# Mutations in a minibinder against a Bacteroidota single-stranded DNA-binding protein

Target, single-stranded DNA-binding protein from Bacteroidota: MRGVNKVMLIGNLGKDPDLQTLEGNIAVVKFPLATTETYKDRNGKLLSQTEWHTVVLWRGLAELAQKYLHKGSLIYVEGRLRTRSWEDKEGNKKFATEVVGDNLIMLEKRNDSQHHSENIEGYNPDTPNIDPEGNLPF

Starting binder: EDFRAVSLIGNRVLKVVEKDNYFFIALRDLRTGEYRLLALREEDGKLTPVAIYLSKDGRFRFKVGDKEFSFDLQ

The predicted pose of the binder on its target:
Amino acid sequence: MRGVNKVMLIGNLGKDPDLQTLEGNIAVVKFPLATTETYKDRNGKLLSQTEWHTVVLWRGLAELAQKYLHKGSLIYVEGRLRTRSWEDKEGNKKFATEVVGDNLIMLEKRNDSQHHSENIEGYNPDTPNIDPEGNLPF
Amino acid sequence: EDFRAVSLIGNRVLKVVEKDNYFFIALRDLRTGEYRLLALREEDGKLTPVAIYLSKDGRFRFKVGDKEFSFDLQ
Repeated sequence: MRGVNKVMLIGNLGKDPDLQTLEGNIAVVKFPLATTETYKDRNGKLLSQTEWHTVVLWRGLAELAQKYLHKGSLIYVEGRLRTRSWEDKEGNKKFATEVVGDNLIMLEKRNDSQHHSENIEGYNPDTPNIDPEGNLPF
Repeated sequence: EDFRAVSLIGNRVLKVVEKDNYFFIALRDLRTGEYRLLALREEDGKLTPVAIYLSKDGRFRFKVGDKEFSFDLQ
């Protein structure tokens, strides 16, 4: 029986994407994405809670993100969760759960006087946007 | 304030609809043909995500606050 692993987020980048090129000319980018929810407490006061997600993009999607996104960019991203582990310099076992993205929409205010939409075609469905090893240089 | 939606990969942006103080971005997944509707509220030039709706046939009916919305993307 196969499970479901699907994540959909809308949020703002916490940093400019930092593209790395691995051996075999494989591009990867990783950035923090902030999602913020507003809710009322028991007294009716509006509060907000921000959750940070590590988003990982591979290959063509990584290159497009580096080209178009910056700190503060508002995006929609969807993909899947992936947990990786490693040992730090002191030998402690560490874990990180990351969102490996496979769809990306940029949402921005522009100086244009009208609403519009664009599609930038660079995706090849025969070249999957997957993390082959989870072994990143950063 | 003017807004735009740019699909970088994996989805086609079908339209952007502004209604009241909400923006709705309609998408079609290029791999599956499924539809998504992203809902954002605009406040003082700042977009706040409200919801993501999914549909196989492109029909959406929902409420946000006391307002009712209906979209048919086919």

All structures and binding effects described here were computed, and none was measured.

## 1. D29→K

Binder D29, on strand 3, lay near the like-charged target E78. After D29→K, the binder was predicted to hold the target far more loosely than the reference (the best design so far, initially the starting binder). No reliable pose emerged. Lysine should complement E78, so that pairing did not explain the loss.

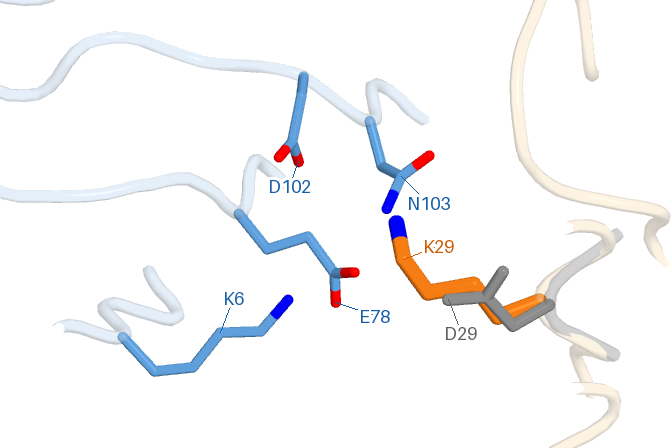
D29→K overlaid on the reference pose near target K6, E78 and D102, with the old side chain gray, the new one orange and target residues blue. In every panel, a dashed line is a polar contact in that particular model; the text counts only contacts that most of the models share.

## 2. R31→K/I52→S

Binder loop residue R31 formed a salt bridge with target D102 near K6, while I52 on strand 5 packed against target M8, I10 and Y76. R31→K/I52→S appeared highly detrimental to predicted binding. The complex could not be placed confidently. Serine may have left the hydrophobic patch uncovered, although the mutations were not separated.

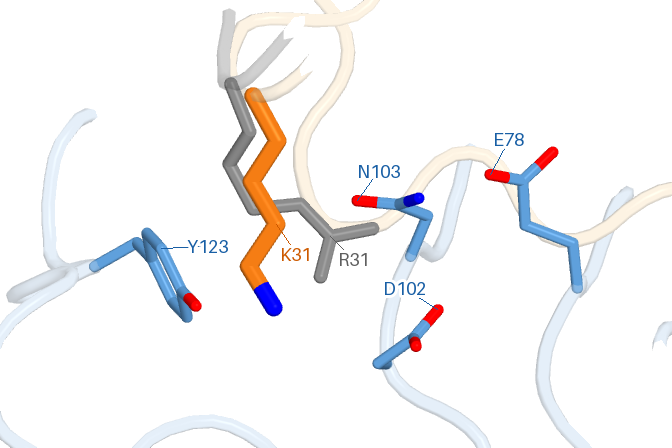
R31→K overlaid on the reference pose near target E78, D102 and N103.

## 3. E42→M

Here E42→M was examined, at a binder strand 4 position without stable target contact. Predicted binding was diminished. The mutant had no dependable pose, and the contacts offered no explanation.

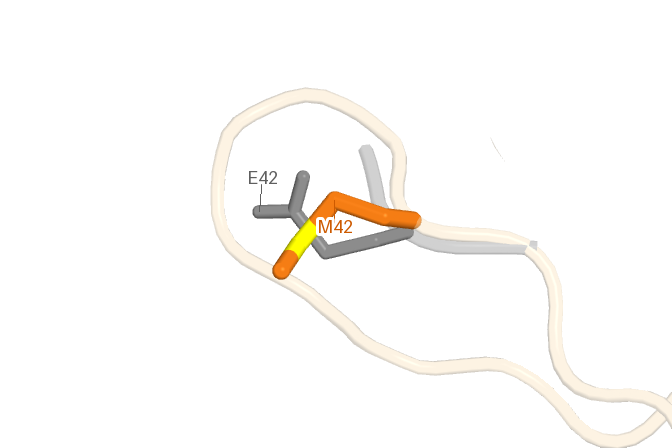
E42→M overlaid on the reference pose, with no target residue close enough to draw.

## 4. D2→E/L27→F

Binder loop residue D2 lay along target D112–Q114 and hydrogen-bonded to the backbone at R110, S113 and Q114; L27 on strand 3 packed against target Y76 and I105. After D2→E/L27→F, the modelled binder held on more tightly, and this mutant became the reference.

E2 traded the S113 and Q114 hydrogen bonds for one to target H115, F27 kept leucine's partners, and binder R12 largely withdrew from target N119. The aromatic ring may have covered Y76 and I105 better, but neither mutation could be credited alone.

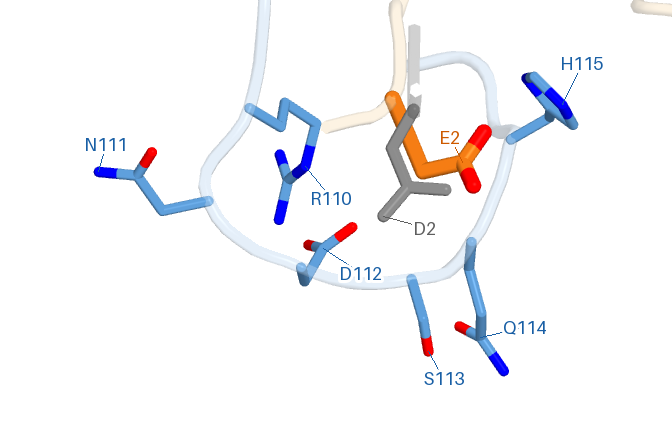
D2→E beside target R110 and D112–H115.

## 5. L30→I

Binder loop residue L30 had no persistent target contact. L30→I appeared severely detrimental to computed binding. No convincing pose was found. The contacts did not explain this, though the loop's shape may depend on leucine.

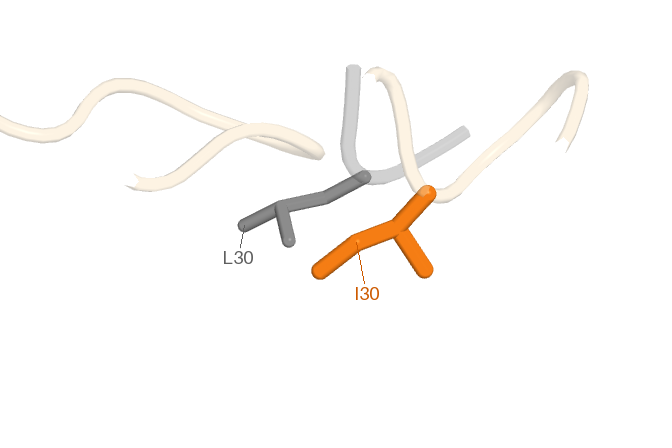
L30→I, with no target residue within drawing range.

## 6. F27→D

Here F27→D was examined, replacing the binder ring that rested on target Y76 and I105. Predicted binding was greatly diminished. The pose became uncertain, probably because a short, charged side chain suited this hydrophobic surface much less than leucine or phenylalanine.

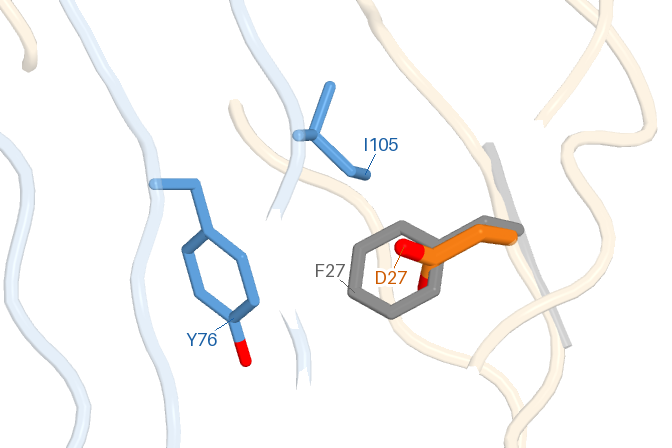
F27→D overlaid on the reference pose against target Y76 and I105.

## 7. F3→E/F23→S

Binder F3 on strand 1 packed against target K109, and F23 on strand 3 against target H115. After F3→E/F23→S, the binder was expected to hold on far more loosely than the reference.

Neither new residue engaged the target steadily, and the pose shifted. Binder E1 and E2 lost their hold on target K109, R110 and D112, while binder I9 reached target L64 and binder D29 formed a salt bridge with target K6. Removing the rings may have unsettled the binder's N-terminus.

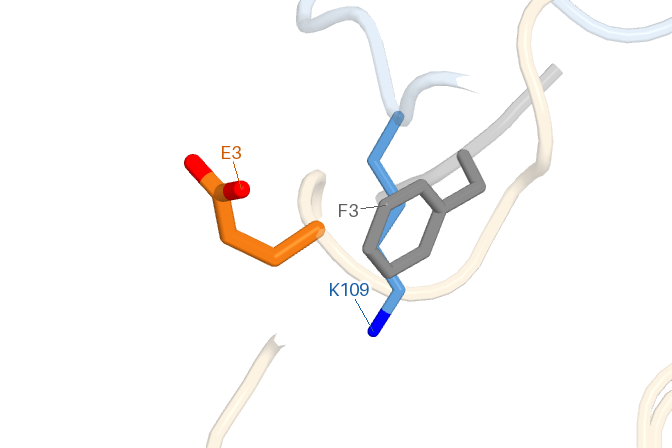
F3→E near target K109, with the reference binder overlaid on the new pose.

## 8. R12→T

Binder R12 on strand 2 only grazed target N119. R12→T appeared strongly detrimental to predicted binding. No trustworthy pose remained, a loss that so marginal a contact did not account for.

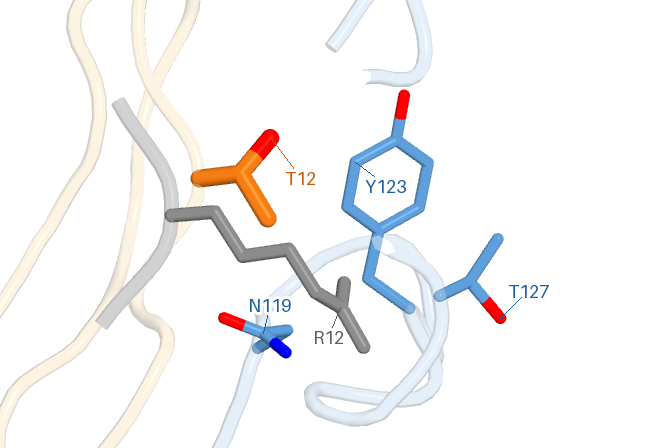
R12→T near target N119, Y123 and T127.

## 9. L54→W

Here L54→W was examined, where binder strand 5 met target M8. Modelled binding was diminished. W54 made no lasting target contact, and binder E2 lost target D112, Q114 and H115. Tryptophan was perhaps too bulky to settle against M8.

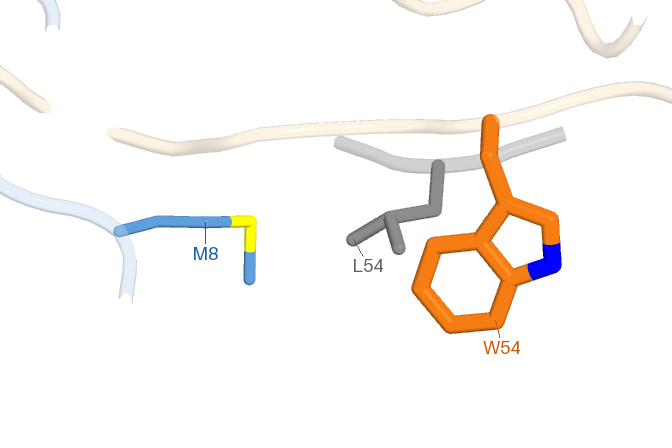
L54→W beside target M8.

## 10. G45→R

Binder loop residue G45 hydrogen-bonded through its backbone to target K109. After G45→R, the predicted hold was far looser than the reference's.

R45 found no steady partner. Binder V6 gained target E108, but binder E2 lost packing on target D112 and Q114, and binder A5 its backbone bond to target E118. The loop may have needed glycine's flexibility, or K109 may have repelled arginine.

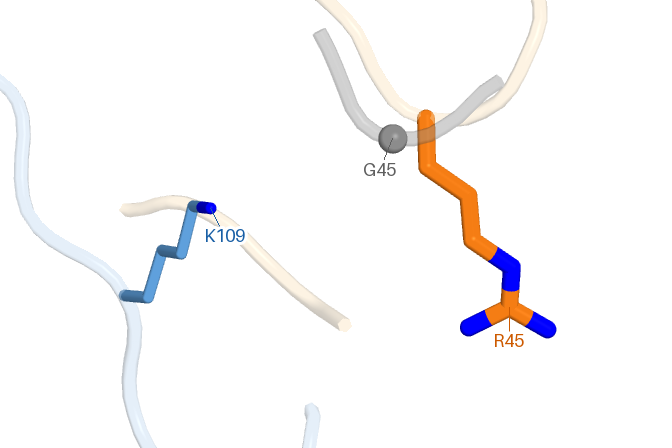
G45→R beside target K109.

## 11. A5→L

Binder A5 on strand 1 made backbone hydrogen bonds with target H116 and E118. A5→L appeared very detrimental to computed binding. The mutant lacked a reliable pose, suggesting that the closely paired backbones left little room for a larger side chain.

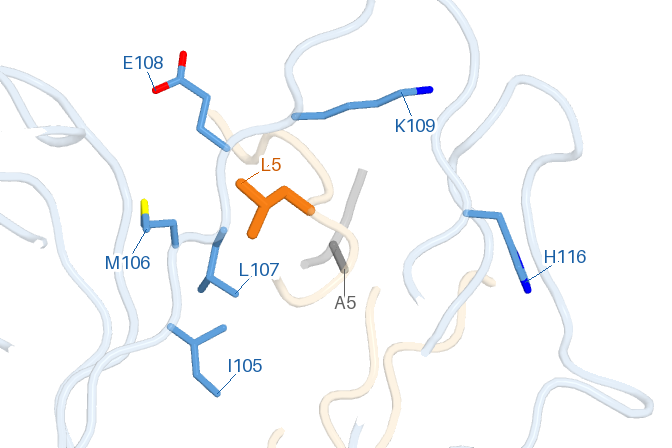
A5→L among target I105–K109 and H116.

## 12. R4→E

Here R4→E was examined. Binder R4 on strand 1 paired with the target E108 backbone, formed salt bridges with E108 and E118, and packed against R110 and H116. Predicted binding was sharply diminished. No confident placement was obtained, probably because attraction to the target glutamates became repulsion.

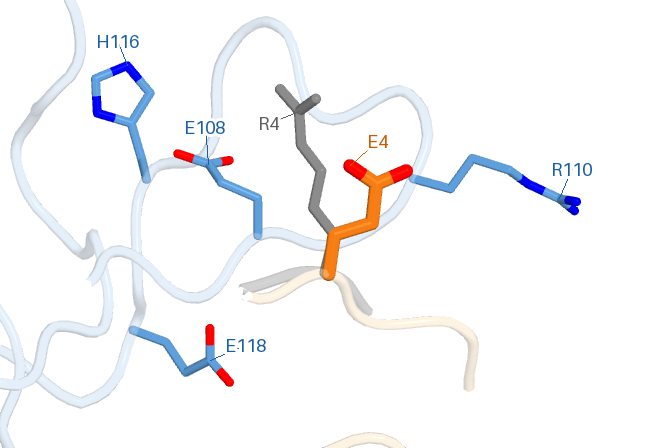
R4→E among target E108, R110, H116 and E118.

## 13. F3→N

Binder F3 rested against target K109. After F3→N, the modelled binder held on far more loosely than the reference. Its pose was unresolved. Together with the earlier mutant containing F3→E, this suggested that polar side chains could not replace the ring's packing.

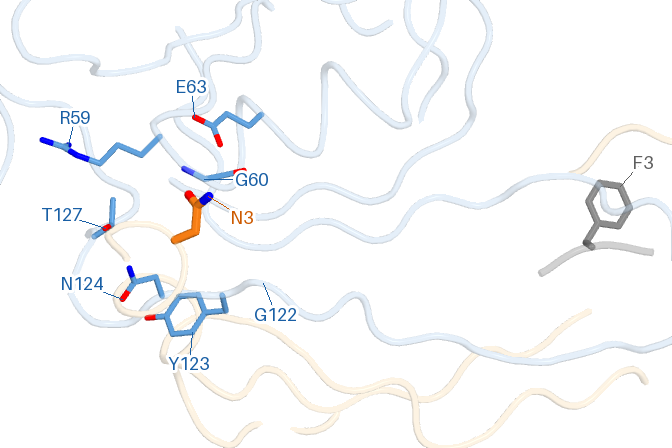
F3→N overlaid on the reference pose, with target R59, E63 and Y123 among the residues drawn.

## 14. I9→G

Binder I9 on strand 1 packed against target L61 and Y123 and paired with the L104 backbone. I9→G appeared highly beneficial to predicted binding and was carried into the reference.

G9 gave up the side-chain packing but kept the backbone bond, and binder L8 gained target M106. Glycine may have relieved crowding or strain, letting the strand seat better.

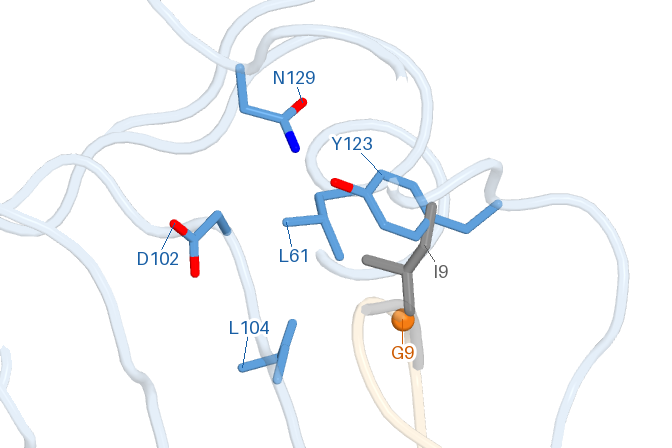
I9→G near target L61, L104 and Y123.

## 15. V13→I

Here V13→I was examined. Binder V13 on strand 2 packed against target S117 and hydrogen-bonded through its backbone to N119. Computed binding was enhanced, and the mutant became the reference.

I13 kept these contacts and also reached target I105, its extra carbon plausibly filling a hydrophobic gap. Binder R4 gained target Q114, while binder G10 lost a backbone hydrogen bond to target N103.

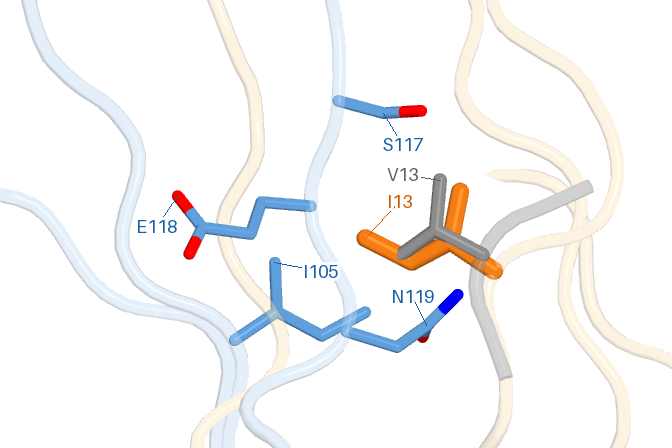
V13→I beside target I105, S117 and N119.

## 16. R31→H

Binder R31 formed a salt bridge with target D102. After R31→H, the binder was predicted to hold on about as tightly as the reference, which kept R31.

H31 packed against D102 and hydrogen-bonded to its backbone, and binder G10 regained target N103. The salt bridge thus seemed replaceable, pointing tentatively to I52→S as the cause of the loss in mutant 2.

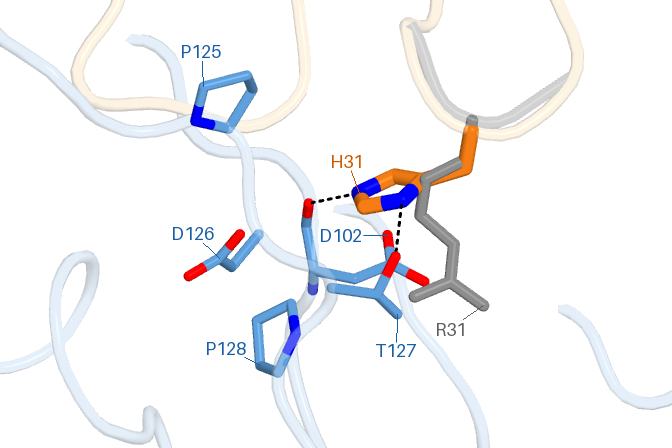
R31→H near target D102 and P125–P128.

## 17. R36→F

Binder R36 on strand 4 packed against target M8 and formed a salt bridge with E78, close to the like-charged K6. R36→F appeared detrimental to modelled binding. F36 still touched M8, and binder L30 gained target P125, but the lost salt bridge apparently mattered more.

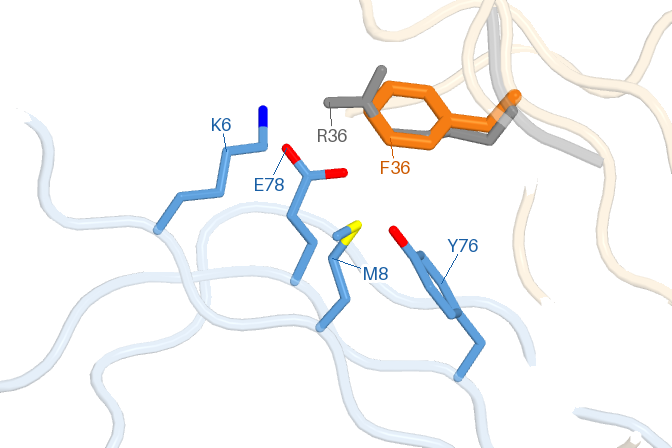
R36→F among target K6, M8, Y76 and E78.

## 18. L30→Q/L47→M

Here L30→Q/L47→M was examined. Binder L30 had no stable target contact, while L47 on strand 5 packed against target L74 and L107. Predicted binding was greatly diminished.

Q30 remained unengaged, and M47 kept only L74. Binder L8 exchanged target L69 and M106 for I120, binder R4 lost target Q114, and binder L38 gained target I10. Methionine may have fitted less well, but the result with L30→I meant that either mutation could have been responsible.

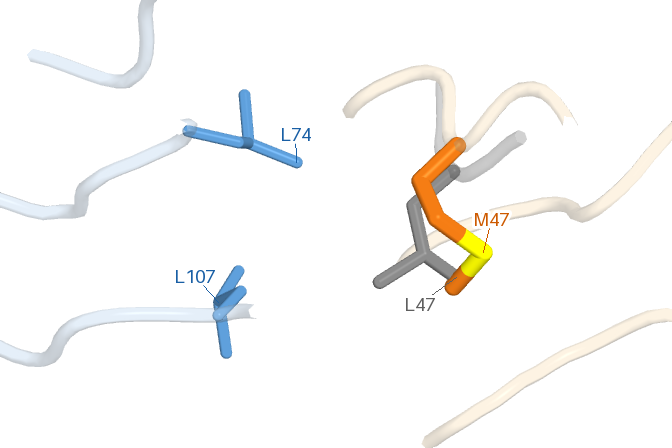
L47→M against target L74 and L107.

## What the predictions favored

The best design was mutant 15, carrying D2→E/I9→G/V13→I/L27→F, and it was predicted to bind far better than the starting binder.

Final binder: EEFRAVSLGGNRILKVVEKDNYFFIAFRDLRTGEYRLLALREEDGKLTPVAIYLSKDGRFRFKVGDKEFSFDLQ

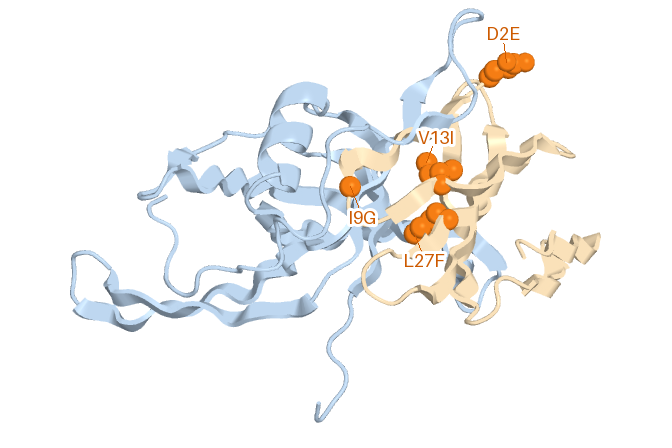
The final complex, with the target pale blue, the binder pale orange and side chains that differ from the start as orange spheres.

The predictions favored a binder whose first strand paired its backbone with target L104–R110 on one side and H116–I120 on the other. Along this stretch, the preferred binder residues were aromatic F3 against target K109, positive R4 against target E108 and E118, and small residues at positions 5 and 9. Binder V6 and L8 supplied hydrophobic packing around target M106 and Y68.

The binder's other strands covered the target's hydrophobic face, with I13 and F27 on target I105 and Y76, L47 on target L74 and L107, and I52 and L54 around target M8. At the edge, binder R36 was favored opposite target E78, whereas position 31 accepted arginine or histidine.

The models disfavored polar residues at binder positions 3 and 27, and probably 52, as well as added bulk at 5, 45 and 54 and charge reversal at 4 or 29. Mutations at binder R12, L30 and E42 also lowered predicted binding despite little or no target contact, so such positions could not be assumed free to vary.